Target, a phage protein: MAKYRKKPVEVEAFLFDVDPAPDWFIEKTNSREIVLGYEMDSVFCLIPTLEGQMYGSAGDYIIKGIQGEIYPCKADIFEATYEKVE

Starting binder, a nanobody (VHH): QVQLQESGGGLVQAGGSLRLSCAASGRTRSILIVGWFRQAPGKEREFVAAINHVFRITKYVDSVKGRFTISRDNSKNTVYLEMNSLKPEDTAVYYCGARLLSSDYRLDWEEMDYWGQGTQVTVSS

Modelled complex:
């Protein structure tokens, strides 16, 4: 059995509905690639990914990967797997 | 249902300042955008400024950039338009509008679901 180590990368991220949205997220909502909605007194976003459409809730991180891919991540998972640089 | 009430209009000399308020009531938690529009006699209503509550960004028409500031209070139920360096051409009835975020969520800075009654701003030379 071969063992592998994931290459280290730095990504851009923001807290949805908490931080000001960056231009790269706004542009995707303007083009309707990322779709905003509202349910149960909370905002959400629907983000297409290679693995299917993903649901981002208020307070989730929205991540922009090094290849420009955008995806949501639960805050507790993000904080357990990423550390802030600078 | 959302109800909007403008206040803060009045008569002011050129170069003066006014602060307009747009108080929202009802189902305000779903408000996506609050915008200010104005209509001078004989003209069509025009966009002035708006604030997007989700993206926490603002937009202004070019003629007011640097002079007007849109903001909201901590309750998020009141949006302000601070108008500085006022000119006679700013004379108009000012309306606030609100756009709700819904399942048909087209993001448009100027499309509004609800309107206030308007407040008069008159700038004398």
């Amino acid at each position: 059995m071969a063992k592998y180590r994931k290459k280290p990368v730095e990504v851009e991220a923001f807290l949805f509905d908490v931080d000001p949205a960056p231009d790269w997220f706004i542009e995707k909502t303007n083009s309707r690639e990322i779709v905003l909605g509202y349910e149960m007194d909370s905002v959400f976003c629907l983000i297409p990914t290679l693995e299917g459409q993903m649901y981002g809730s208020a307070g989730d991180y929205i991540i922009k990967g090094i290849q420009g891919e955008i995806y949501p991540c639960k805050a507790d998972i993000f904080e357990a797997t990423y550390e802030k640089v600078e | 249902q959302v109800q909007l009430q403008e206040s803060g209009g009045g008569l002011v000399q050129a170069g003066g300042s006014l602060r307009l308020s747009c108080a929202a009531s009802g189902r305000t938690r779903s408000i996506l955008i609050v915008g200010w529009f104005r209509q001078a006699p004989g003209k069509e209503r025009e966009f002035v400024a708006a604030i997007n509550h989700v993206f926490r960004i603002t937009k202004y028409v070019d003629s007011v950039k640097g002079r007007f500031t849109i903001s909201r209070d901590n309750s998020k139920n009141t949006v302000y338009l601070e108008m500085n360096s006022l000119k006679p051409e700013d004379t108009a009835v000012y309306y606030c509008g609100a756009r709700l975020l819904s399942s048909d969520y087209r993001l448009d800075w100027e499309e509004m679901d609800y309107w206030g009654q308007g407040t008069q701003v008159t700038v004398s030379s």

The site combines a hydrophobic surface with a charged edge. The target's helical residues F25, I26, T29 and N30 and its strand residues F16, L36, G37, Y38 and V43 form most of the surface, while its loops supply acidic D17, D19 and D41 and basic R32. The starting binder meets the site with S30 in CDR1, V54 through I57 in CDR2, and L101 and Y105 in CDR3. Residues are numbered sequentially along each chain, not by an antibody scheme.

All structures and binding outcomes here are computed, with no measurements behind them. Each trial edits the parent sequence, meaning the best design so far, and is compared with it.

What does L107F do in the binder's CDR3? Predicted binding is improved, and the edit enters the parent sequence. Leucine only grazes target N30, whereas phenylalanine rests against both I26 and N30. The larger, flat side chain probably covers this helical surface better. Elsewhere, binder R29 gains a backbone hydrogen bond to target Y38, and binder L101 loses contact with target V43.

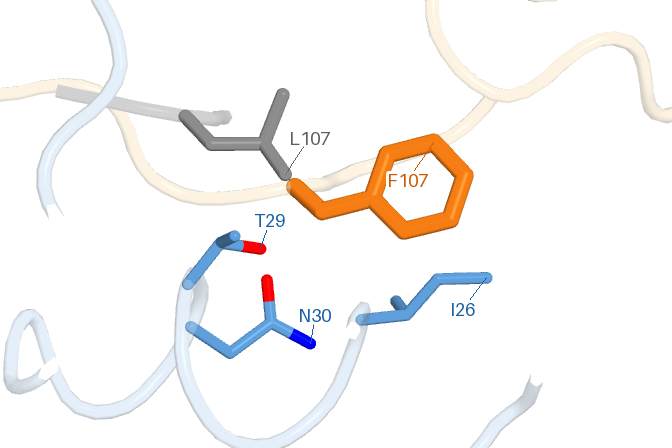
Binder edit L107F beside target I26, T29 and N30, with the old side chain gray, the new one orange and target residues blue. Only one of the repeated predictions is pictured each time, with dashes for its possible hydrogen bonds; the description keeps to bonds found in a majority of the models.

How does the binder fare with S30I/V54E/F107Q, one edit in each CDR? The combination is computed to be strongly unfavorable. In the parent sequence, S30 touches target Y38, V54 sits against target F16 and V43, and F107 covers target I26 and N30. The variant cannot be placed reliably, so its contacts are unknown. Putting a charge and a polar amide where hydrophobic side chains lie is a plausible cause, but no edit is tested alone.

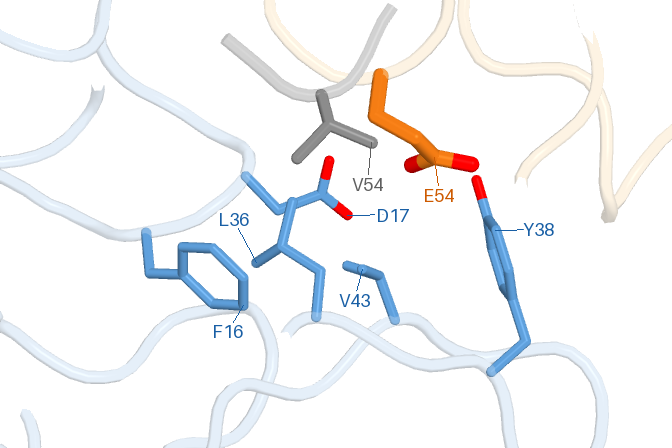
V54E, overlaid on the parent sequence's pose, with target F16, D17, L36, Y38 and V43.

What follows from R29G/S30F/R56K, in CDR1 and CDR2? Predicted binding is greatly improved, and all three edits are carried forward. Glycine gives up R29's backbone hydrogen bond to target Y38 and its contact with D41. F30 keeps serine's contact with target Y38 and also reaches V43, as suits an aromatic ring on a hydrophobic strand surface. K56 loses arginine's hydrogen bond to the backbone of target D17 but keeps the salt bridge, lying along D17, V18 and D19. The gain belongs to the set, and it comes despite the lost hydrogen bonds.

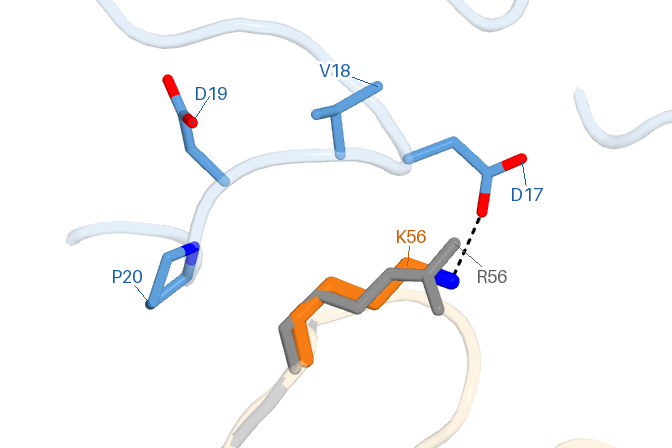
R56K beside target D17, V18, D19 and P20.

What happens with V54I/K56R in CDR2? Predicted binding is reduced. Isoleucine adds target L36 to valine's contacts with F16 and V43, and arginine regains the hydrogen bond to the backbone of target D17. Meanwhile, binder L101 loses target Y38. The bulkier pair may shift how the binder sits, but the local contacts alone do not explain the decline.

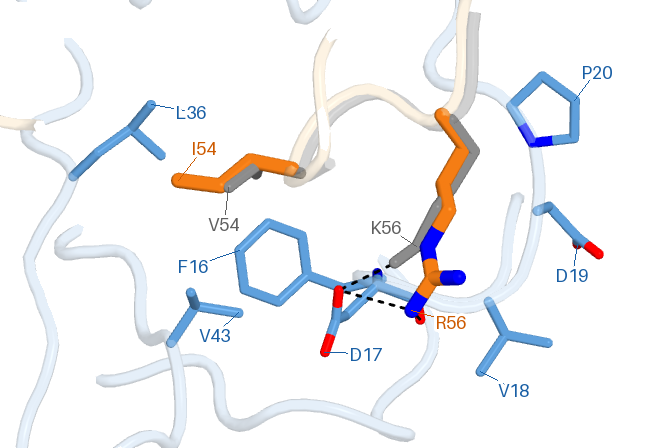
V54I/K56R with target F16, D17, V18, D19, P20, L36 and V43.

How does L101I, a swap between isomers in CDR3, turn out? It is computed to be highly unfavorable. Leucine spans target L36, G37 and Y38, while isoleucine touches only G37, and binder F30 also loses target V43. Since size and hydrophobicity hardly change, shape is the likely reason: branching nearer the backbone seems to fit this strand poorly.

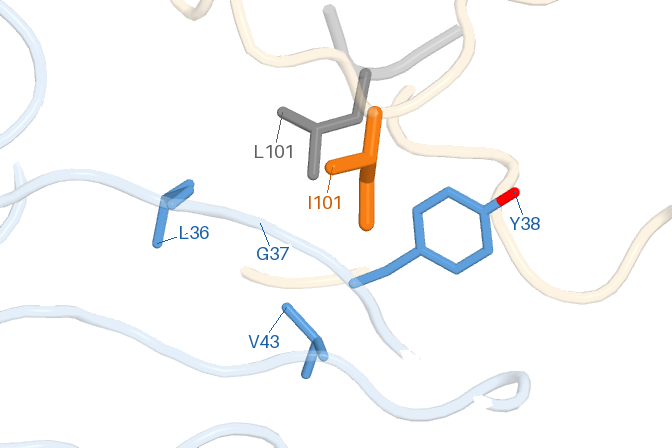
L101I beside target L36, G37, Y38 and V43.

What is the effect of G29Q/F30L/D104E, in CDR1 and CDR3? This trial reduces predicted binding. Q29 makes fuller contact with target Y38 than glycine does, and E104 adds a salt bridge to target R32 while keeping the backbone hydrogen bond. L30, however, touches only target Y38 and no longer reaches V43. Losing the ring may outweigh the additions, though the edits are not separated.

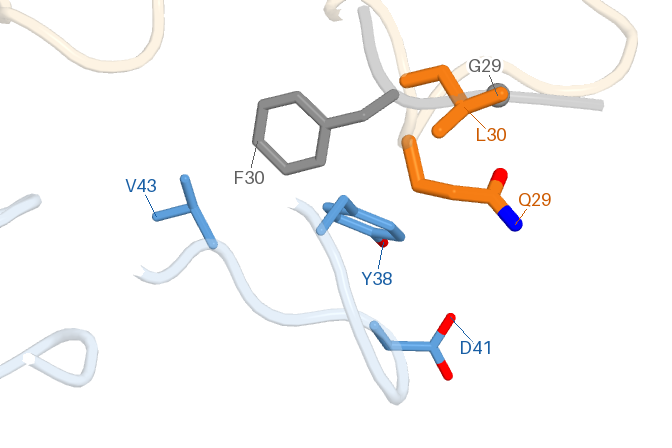
G29Q/F30L beside target Y38, D41 and V43.

What comes of the neighboring CDR2 edits F55L/K56R? Predicted binding is sharply reduced. F55 nestles among target A21, F25, I26, T29 and L36. Leucine keeps the hydrogen bond between its backbone and that of A21, but loses I26 and T29, suggesting that it underfills the space. R56 adds hydrogen bonds to the backbone of target D17 and V18, and binder I57 and F107 pick up target I26 and N30, respectively. These extra contacts do not rescue the pair.

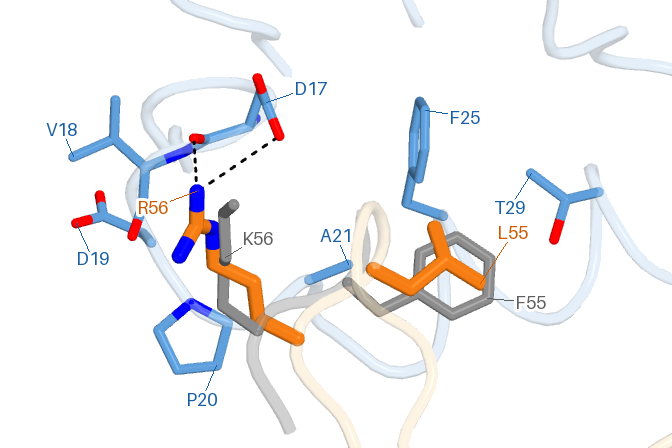
F55L/K56R with target D17 through A21, F25 and T29.

How does the binder respond to K56S/D104Q, which removes a charge from both CDR2 and CDR3? The pair is computed to be very unfavorable. Serine hydrogen-bonds to the backbone of target V18 but gives up lysine's salt bridge to D17 and its packing along that loop. Q104 only brushes target R32, and the backbone hydrogen bonds to R32 from binder positions 104 and 105 both disappear. A short, neutral residue probably suits the acidic loop poorly, although the CDR3 losses may also matter.

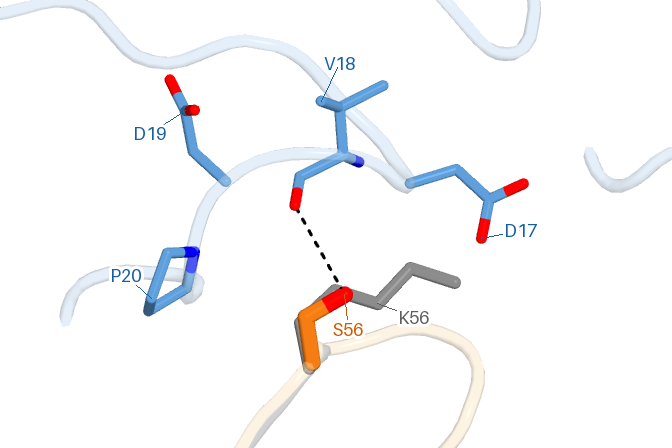
K56S beside target D17, V18, D19 and P20.

What about F30S/F55L, in CDR1 and CDR2? Here predicted binding is reduced. Serine retains target Y38 but loses V43, and leucine again falls short of target I26 and T29. Binder I57 gains contact with target I26, while binder R106 comes up against target R32, bringing two positive charges together. Thinner hydrophobic coverage and charge repulsion could both contribute.

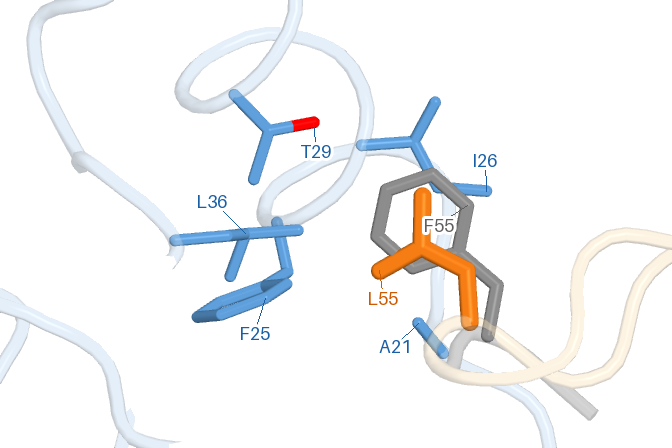
F55L among target A21, F25, I26, T29 and L36.

What does the single CDR2 edit F55R do? It greatly reduces predicted binding. Phenylalanine lies between the target's helical residues and L36, whereas the arginine variant has no dependable modelled placement. The likely difficulty is burying a charged group among largely nonpolar neighbors.

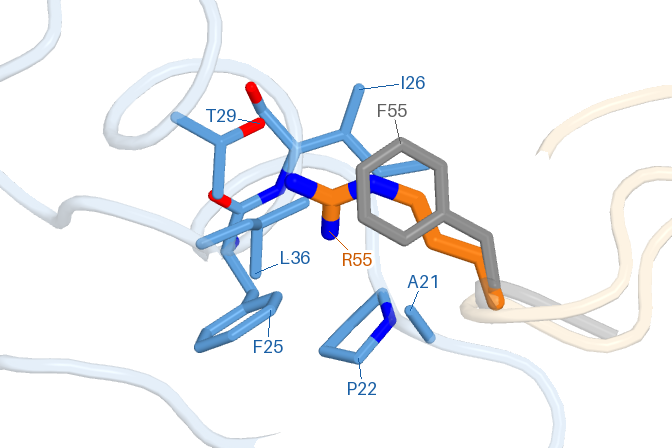
F55R, overlaid on the parent sequence's pose, with target A21, P22, F25, I26, T29 and L36.

What if F30S/K56R restores two of the binder's starting residues? The result is computed to be strongly unfavorable. S30 touches target Y38 without reaching V43. R56 keeps the salt bridge to target D17, adding a hydrogen bond to its backbone and contact with P20, and binder F107 gains target N30. The contacts do not explain so large a drop, but it suggests that F30, K56 or both account for much of the earlier gain from R29G/S30F/R56K.

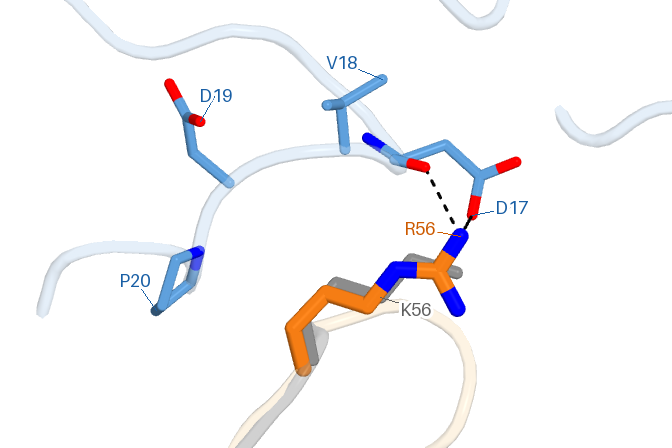
K56R beside target D17, V18, D19 and P20.

Where does F30S/F55L/F107N, spanning all three CDRs, lead? Predicted binding is reduced. As before, S30 loses target V43, and L55 loses target I26 and T29. N107 trades phenylalanine's contact with target I26 for packing and a hydrogen bond with N30. Binder I57 picks up target I26, and binder D104 loses its backbone hydrogen bond to target R32. The decline is milder than with F55L/K56R, so the number of rings removed does not by itself set the size of the loss.

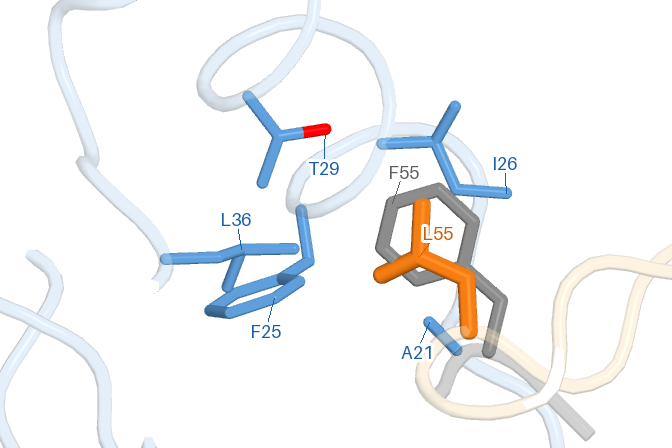
F55L with target A21, F25, I26, T29 and L36.

How does F30L/F107Y, in CDR1 and CDR3, compare with the parent sequence? It brings a large reduction in predicted binding. L30 loses target V43, while Y107 leaves target I26 and only skims N30. Binder Y105 gains contact with target T29 and a hydrogen bond to the backbone of L36, but binder L101 loses target Y38, and binder R106 approaches the like-charged target R32. The added hydroxyl may rearrange CDR3, though its effect cannot be separated from that of F30L.

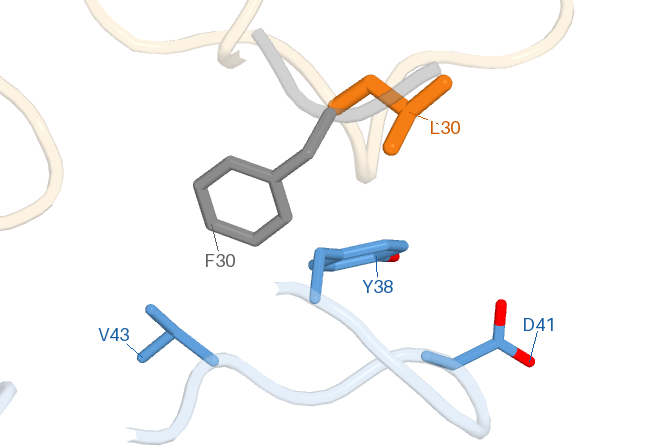
F30L beside target Y38, D41 and V43.

What results from I33Q/H53F, in CDR1 and CDR2? The pair is computed to be favorable and joins the parent sequence. Position 33 has no steady target contact before or after, and either ring at position 53 only grazes target D17. Binder F30 even loses target V43, and binder Y105 loses its backbone hydrogen bond to target R32. The contacts do not explain this improvement, and an effect on loop shape is only a possibility.

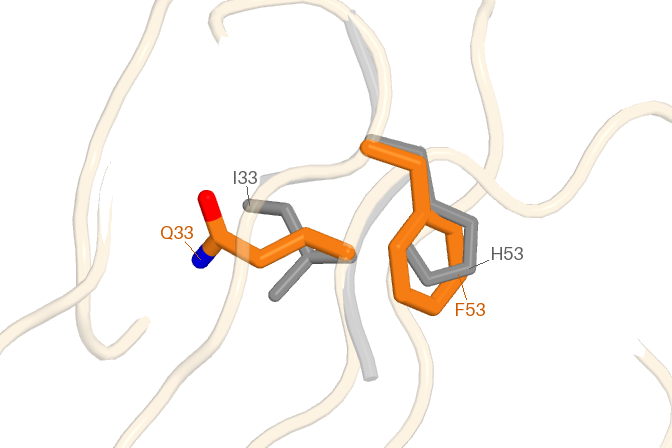
I33Q/H53F, with no target residue close enough to be drawn.

What does D104W do in CDR3? Predicted binding is essentially unchanged, so the parent sequence keeps D104. Aspartate now makes only glancing contact with target R32, whereas tryptophan lies against it. Aromatic rings often pair well with arginine, but this added contact brings no clear computed benefit.

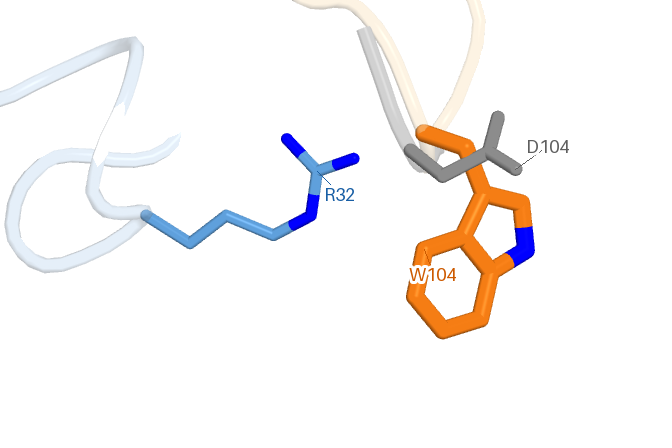
D104W beside target R32.

How does F55V/D104E/R106H, in CDR2 and CDR3, fare? Predicted binding is greatly reduced. In the parent sequence, F55 occupies its hydrophobic patch, D104 brushes target R32, and R106 hydrogen-bonds to the backbone of target N30. The variant's position is too uncertain to assign new contacts. Valine may be too small to replace the ring, in keeping with the other edits at position 55, but the two CDR3 edits could share the cost.

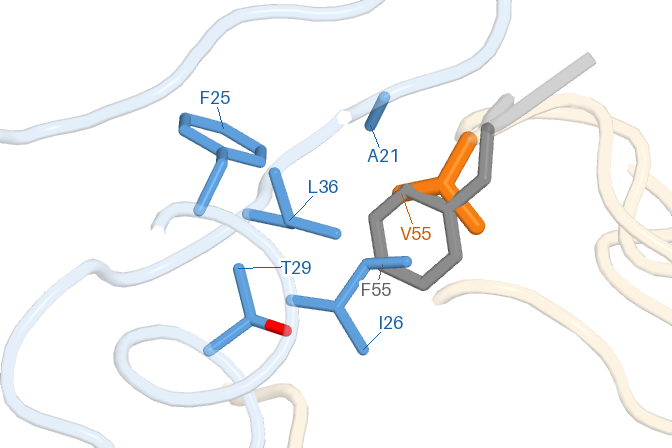
F55V with target A21, F25, I26, T29 and L36.

The best design overall carries R29G/S30F/I33Q/H53F/R56K/L107F. Its predicted binding is greatly improved over the start, and its interface is modelled with confidence.

Final sequence: QVQLQESGGGLVQAGGSLRLSCAASGRTGFILQVGWFRQAPGKEREFVAAINFVFKITKYVDSVKGRFTISRDNSKNTVYLEMNSLKPEDTAVYYCGARLLSSDYRFDWEEMDYWGQGTQVTVSS

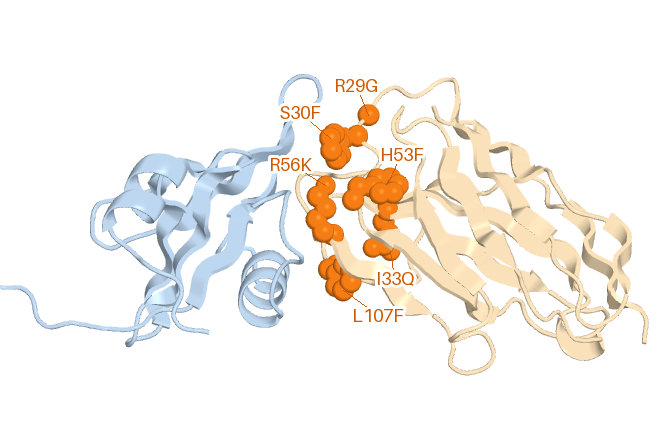
The whole final complex, with the target pale blue, the binder pale orange and side chains that differ from the start as orange spheres.

Against this target, the predictions favor well-fitted hydrophobic side chains beside a positive charge at the acidic loop. In CDR2, they favor F55 against target A21, F25, I26, T29 and L36, compact V54 against target F16 and V43, and K56 paired with target D17. In CDR1, they favor F30 on target Y38, where it also touches D41 in the final design. In CDR3, they favor L101 along target L36 through Y38 and F107 on target I26, with Y105 and R106 adding contacts to target L36 and N30, respectively. Binder Q33 and F53 are favored as a pair, for unclear reasons.

Single edits support the choices at binder positions 55, 101 and 107, while the other preferences rest on combinations. The predictions argue against a smaller or charged residue at 55 and isoleucine at 101. Less directly, they disfavor a charge at 54, serine or arginine at 56, and replacing phenylalanine at 30 or 107. Extra hydrogen bonds or salt bridges do not reliably improve predicted binding when hydrophobic fit is lost along the way.